Researcher: The target is an SH3 domain-containing protein from Streptomycetaceae: MNNLLRRAAMTAVAAAAAVGLAAEPALAATNPTWIGLSTSHGVGVYSNYYASSSKIAPDLFPANGASVEADCWVAGGYVGNDGDVWYHVTWIYLGTPSQTGFPQPANGWVFGPYVDGAAAFHNGTLPNCNA

The starting binder is a nanobody, numbered sequentially along its chain: QVQLVESGGGLVQPGGSLRLSCAASGFTFSILDMGWYRQAPGKQRELVARFFQGGGTDYADSVKGRFTISGDNAKNTVYLQMNSLKPEDTAVYYCNALAVRRGTRRGPEEYWGQGTQVTVSS

Backbone model:
């Protein structure tokens, strides 16, 4: 059996991960869901839900194919005129070409309007973190 | 859990075209990316192209301009259109997916297809 066959030859920290499901109320509103970056914005990953918070990871870029796993939202700090919806993220995937090709665990915050136009908030996919 | 089913390989003359398909199936899952790797005899497996959930793509330099990856997220399927094929494109082409099973606390996992042979020869 040949075990040399990892994507791009990086042995990522894959074994520490858990799989989440973003579901309607019957499947658990607390299950995380993966959200692809679908706007033109780069996305900071912050220690708290304010743009003044410290960044805890490299910025995520749609052109690199980045995505996040989020489990809930809060109303946090406003970012210009784009609202105050922040997603709590439990995984980040920086994509390519500048990074390894494997997702990493996280405990941080991203501004929802820059991720997916806050769609996961508006359509009820993510529950409120305080509910 | 996730099964990848490849199709579209075969024998083709130089300058010809092939279209590979890879469909992911299984229980409820989220696909973070899907793509194609290839391995020629005596060589290391190399990236050919990747298609990300948000629509982004990545290509090996050796195939840029000749190969196009595209996806149908609703069907969990990616396609590799291979044009202007050259003998050096001869390899086994493997579908690869990075996916997360919904409804559990398992993290992202990597899945591979069985491979499909592409042979470019006069």
């Amino acid at each position: 059996m040949n075990n040399l066959l990892r994507r791009a030859a990086m042995t990522a920290v894959a074994a520490a991960a858990a799989v989440g499901l973003a579901a309607e109320p019957a499947l658990a509103a607390t299950n995380p869901t993966w959200i692809g970056l679908s706007t033109s914005h780069g996305v900071g990953v912050y220690s708290n839900y304010y743009a003044s918070s410290s960044k805890i990871a490299p910025d995520l870029f749609p052109a690199n194919g980045a995505s996040v796993e989020a489990d809930c939202w809060v109303a946090g700090g406003y970012v210009g005129n784009d609202g105050d919806v922040w997603y709590h993220v439990t995984w980040i995937y920086l994509g390519t070409p500048s990074q390894t090709g494997f997702p990493q665990p996280a405990n941080g915050w991203v501004f929802g309007p820059y991720v997916d136009g806050a769609a996961a908030f508006h359509n009820g996919t993510l529950p409120n973190c305080n509910a | 859990q996730v099964q990848l089913v490849e199709s579209g390989g075969g024998l083709v003359q130089p300058g010809g075209s092939l279209r590979l398909s890879c469909a992911a199936s299984g229980f409820t899952f989220s696909i973070l990316d899907m793509g194609w790797y290839r391995q020629a005899p005596g060589k290391q497996r190399e990236l050919v192209a990747r298609f990300f959930q948000g629509g982004g793509t990545d290509y090996a330099d050796s195939v840029k301009g000749r190969f196009t990856i595209s996806g149908d997220n609703a069907k969990n399927t990616v396609y590799l259109q291979m044009n202007s094929l050259k003998p050096e494109d001869t390899a086994v082409y493997y579908c690869n997916a990075l996916a997360v099973r919904r409804g559990t606390r398992r993290g992202p996992e990597e899945y591979w297809g069985q491979g499909t042979q592409v042979t470019v020869s006069s």

Where does it sit?

Modeller: Against target strand residues W34 and Y93, loop residues G65, G95, T96, F102 and P103, and N-terminal L5 and R7. All structures and binding effects here are computed, not measured in a laboratory.

Researcher: Binder P108, in CDR3, rests against target W34, W91 and P103. Classify P to L at position 108: affinity-enhancing, affinity-reducing or neutral?

Modeller: Affinity-reducing, by prediction, with no reliable pose. Proline's compact ring may suit those target rings while stiffening the loop.

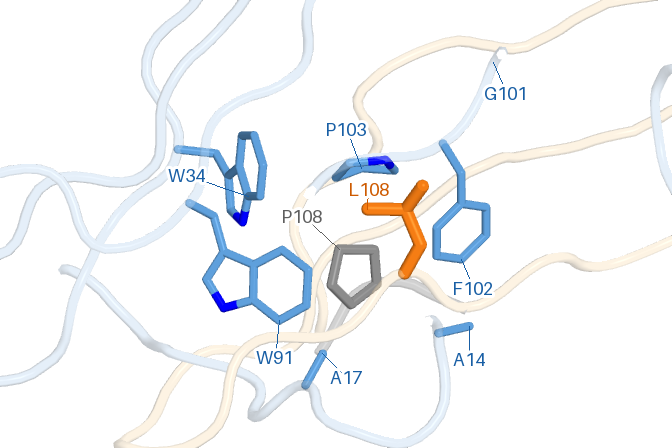
P to L at position 108 near target W34, W91 and P103, with the old side chain gray, the new orange and target residues blue. Throughout, dashed lines are the polar contacts of just the one model drawn; only those that persist from model to model count as bonds in the text.

Researcher: Binder E109, in CDR3, has no stable target contact. Would E to A at position 109 hurt the grip?

Modeller: Yes, predicted binding weakens sharply and the pose becomes uncertain. Contacts don't explain this.

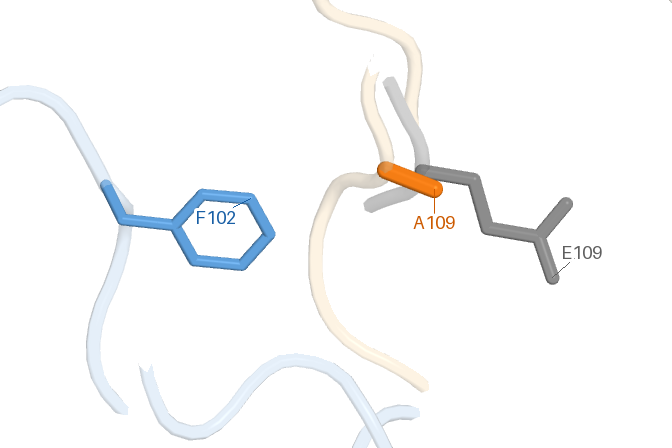
E to A at position 109, with target F102.

Researcher: Take R to I at position 105, a CDR3 residue without lasting contacts, plus P to E at position 108, beside the target tryptophans. Favourable or unfavourable?

Modeller: Strongly unfavourable in the prediction, with no dependable placement. Losing proline again may matter, and glutamate suits aromatic surroundings poorly, but either mutation could be responsible.

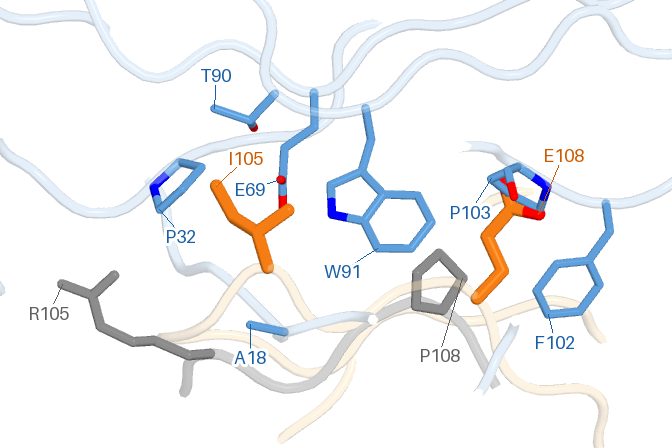
R to I at position 105 and P to E at position 108, with target W91, F102 and P103.

Researcher: Binder D58, in CDR2, touches and hydrogen-bonds to target T96. How does binding shift, if at all, with D to L at position 58?

Modeller: Far downward, as computed, leaving no settled pose. Leucine's side chain cannot hydrogen-bond, a plausible cause.

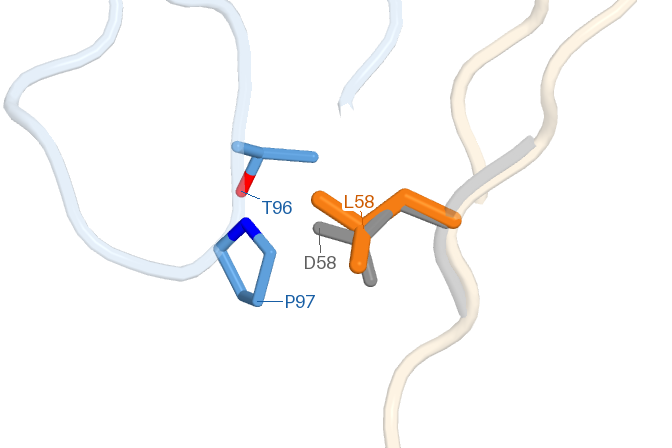
D to L at position 58, with target T96 and P97.

Researcher: In CDR3, N96 hydrogen-bonds to target R7, while R106 has no regular partner. Would ordering N to I at position 96 with R to I at position 106 give me a better binder?

Modeller: No, a much worse one is predicted, without a trustworthy pose. Isoleucine cannot replace asparagine's hydrogen bond, though the two mutations' effects are inseparable.

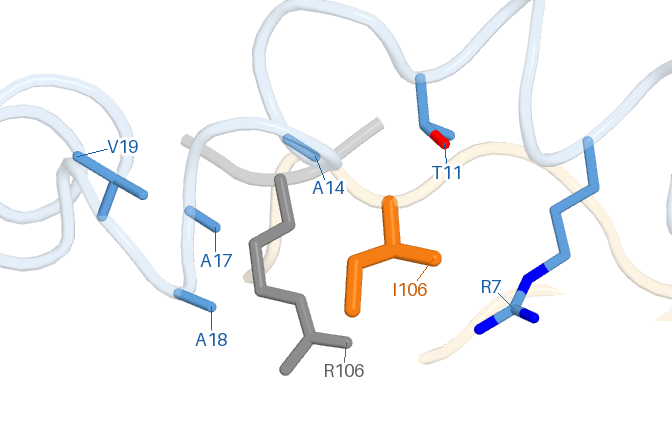
R to I at position 106, with target A14, A17 and A18.

Researcher: Binder F52, in CDR2, lies against target G65, Y93, G95 and T96. How would you classify F to L at position 52?

Modeller: As heavily affinity-reducing in the model, with the pose unresolved. A flat ring probably covers this glycine-lined surface better than branched leucine.

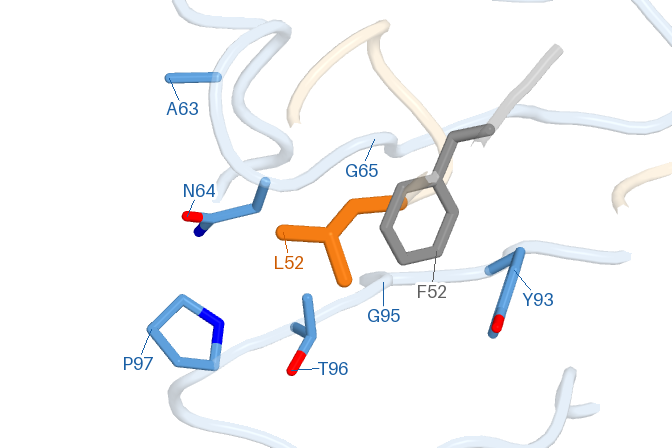
F to L at position 52, with target G65, Y93, G95 and T96.

Researcher: Binder E110, in CDR3, forms a salt bridge with target R7 and hydrogen-bonds to its backbone. Would E to P at position 110 hurt?

Modeller: Yes, expected binding falls steeply, and no clear pose emerges. Proline removes the charge and constrains the backbone; either could matter.

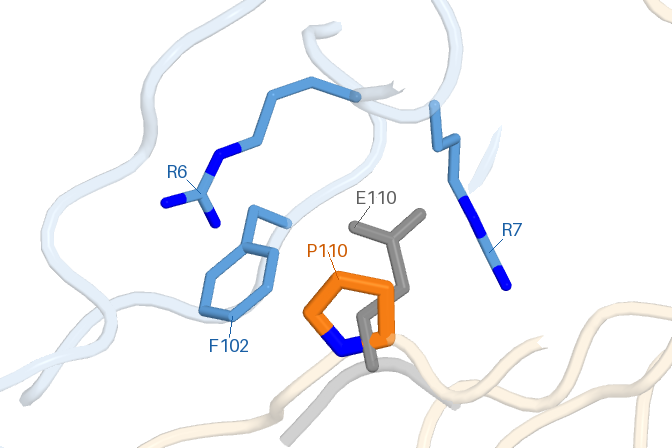
E to P at position 110, with target R6 and R7.

Researcher: In CDR3, V100 meets target W34, and T104 touches nothing consistently. Is V to Y at position 100 with T to W at position 104 favourable?

Modeller: Very unfavourable, as modelled, with placement uncertain. Added bulk may crowd the loop, but neither mutation is isolated.

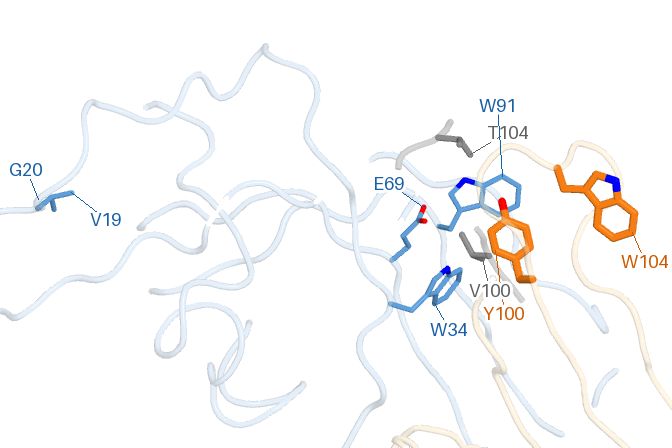
V to Y at position 100 and T to W at position 104, with target V19, W34 and W91.

Researcher: Can you tell me how binding shifts with R to S at position 102 and T to V at position 104? Neither CDR3 residue holds a target contact.

Modeller: The prediction shifts downward, with no reliable pose. No lost contact accounts for it.

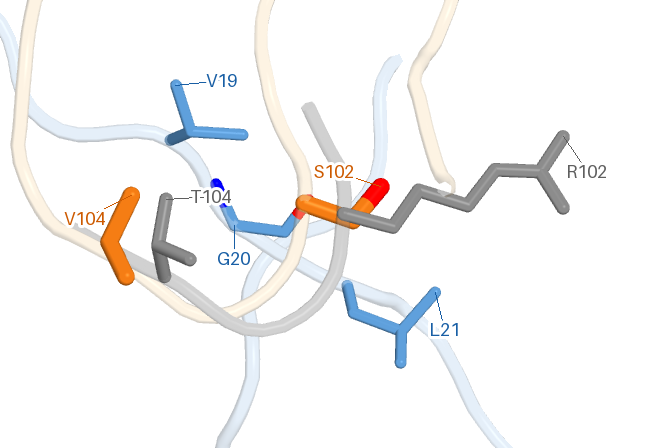
R to S at position 102 and T to V at position 104, with target V19, G20 and L21.

Researcher: Binder G103, between them, also lacks a steady contact. Would G to K at position 103 give a better binder?

Modeller: No, a far worse one by prediction, and its position is unresolved. Perhaps the loop needs glycine's backbone freedom here.

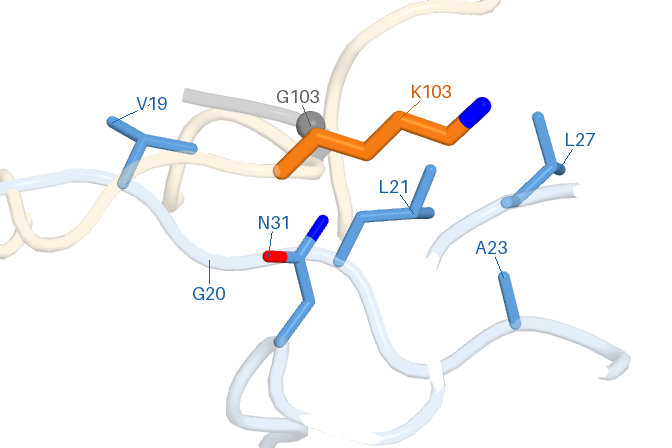
G to K at position 103, with target V19, G20 and L21.

Researcher: Classify D to P at position 58 with E to Q at position 110, the residues that meet target T96 and R7 respectively.

Modeller: Strongly affinity-reducing, as computed, without a convincing pose. Proline loses aspartate's hydrogen bond and glutamine cannot form the salt bridge; either loss might contribute.

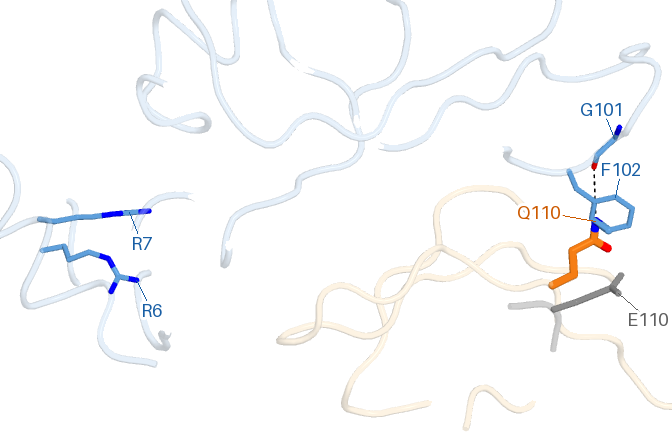
E to Q at position 110, with target R6 and R7.

Researcher: Binder R101, in CDR3, has no persistent contact. Would R to L at position 101 hurt the grip?

Modeller: No, predicted binding holds about steady. The pose moves, but leucine finds no stable partner either, which may explain the tolerance. The starting design remains the parent sequence.

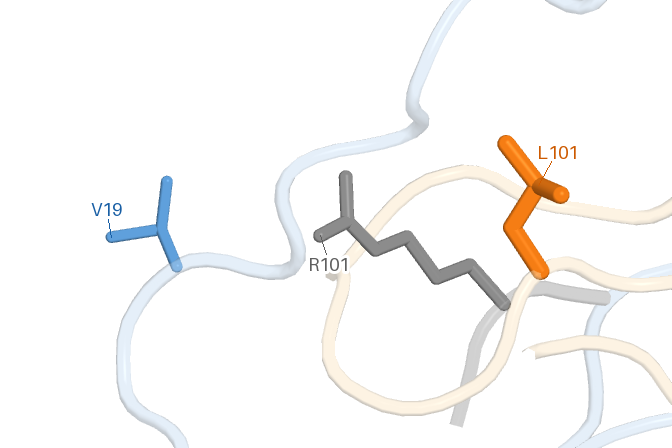
R to L at position 101, with target V19.

Researcher: Binder G56, in CDR2, makes no lasting contact. Is G to A at position 56 favourable or unfavourable?

Modeller: Highly favourable in the prediction, so this mutant becomes the parent sequence. Alanine just grazes target P62, A63, N64 and G65. The pose shifts, and binder Q53 now hydrogen-bonds to the backbone of target W34 and leans on G36. With so little direct contact, the methyl group may act mainly by steadying CDR2.

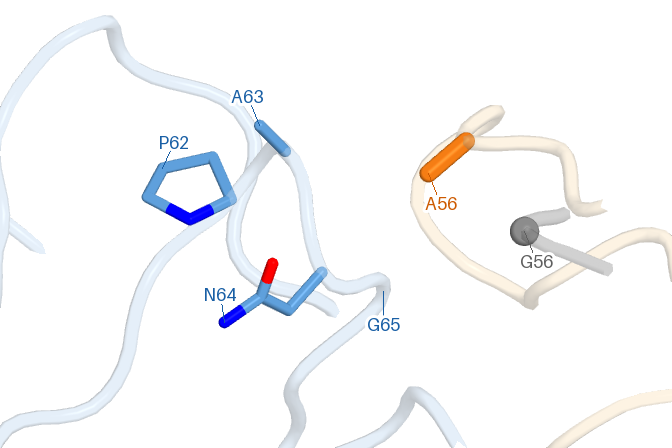
G to A at position 56, with target P62, A63, N64 and G65.

Researcher: In this parent sequence, E109 still has no regular target partner. How does binding shift with E to A at position 109 now?

Modeller: Steeply downward again in the model, with no dependable pose. Glutamate may support the nanobody's own loop, but the contacts cannot tell us.

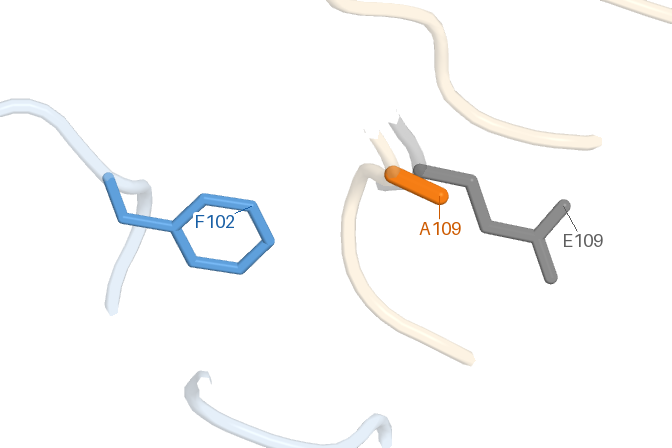
E to A at position 109, with target F102.

Researcher: Binder Q53 meets target W34 and G36, while R106 still touches nothing steadily. Would ordering Q to L at position 53 with R to G at position 106 give me a better binder?

Modeller: Yes, a better one is predicted, and both mutations enter the parent sequence. The pose shifts, and leucine lies along target W34, I35 and G36, while glycine has no stable contact. Nonpolar packing may outweigh the lost hydrogen bond, but neither mutation can take sole credit.

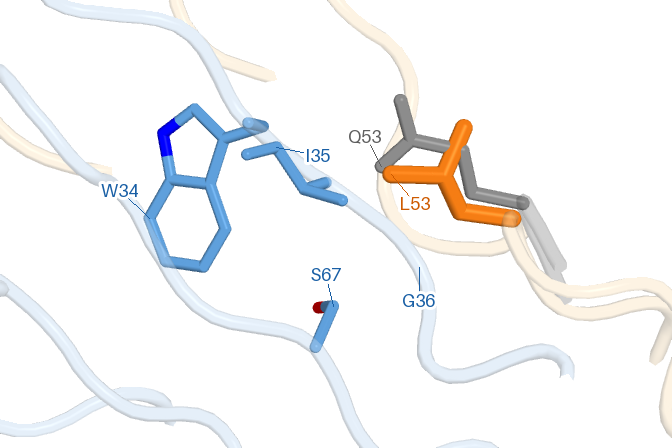
Q to L at position 53, with target W34, I35 and G36.

Researcher: Which design is best overall?

Modeller: That mutant, carrying L53, A56 and G106, has a confident modelled interface and far better predicted binding than the start: QVQLVESGGGLVQPGGSLRLSCAASGFTFSILDMGWYRQAPGKQRELVARFFLGGATDYADSVKGRFTISGDNAKNTVYLQMNSLKPEDTAVYYCNALAVRRGTRGGPEEYWGQGTQVTVSS

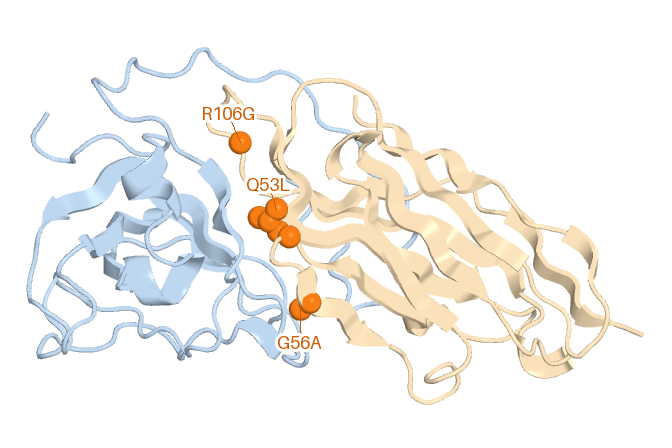
The final complex, with the target pale blue, the binder pale orange and side chains that differ from the start as orange spheres.

Researcher: What does this target want from a binder?

Modeller: The predictions favor mostly nonpolar cover around target W34 and Y93. Binder S30, L32, L53, V100 and P108 surround W34, while L32, F52 and L98 meet Y93, which also hydrogen-bonds to binder D33. L98 reaches target F102 and P103 too. The early contacts with target L5 and R7 are absent from the final model.

They favor an aromatic ring at binder position 52, proline at 108, aspartate at 58 beside target T96, and alanine over glycine at 56, with leucine at 53 supported only alongside G106. They disfavor leucine at 52, 58 or 108, proline at 110, lysine at 103 and alanine at 109. Avoid assuming that a CDR3 residue without target contacts is free to change.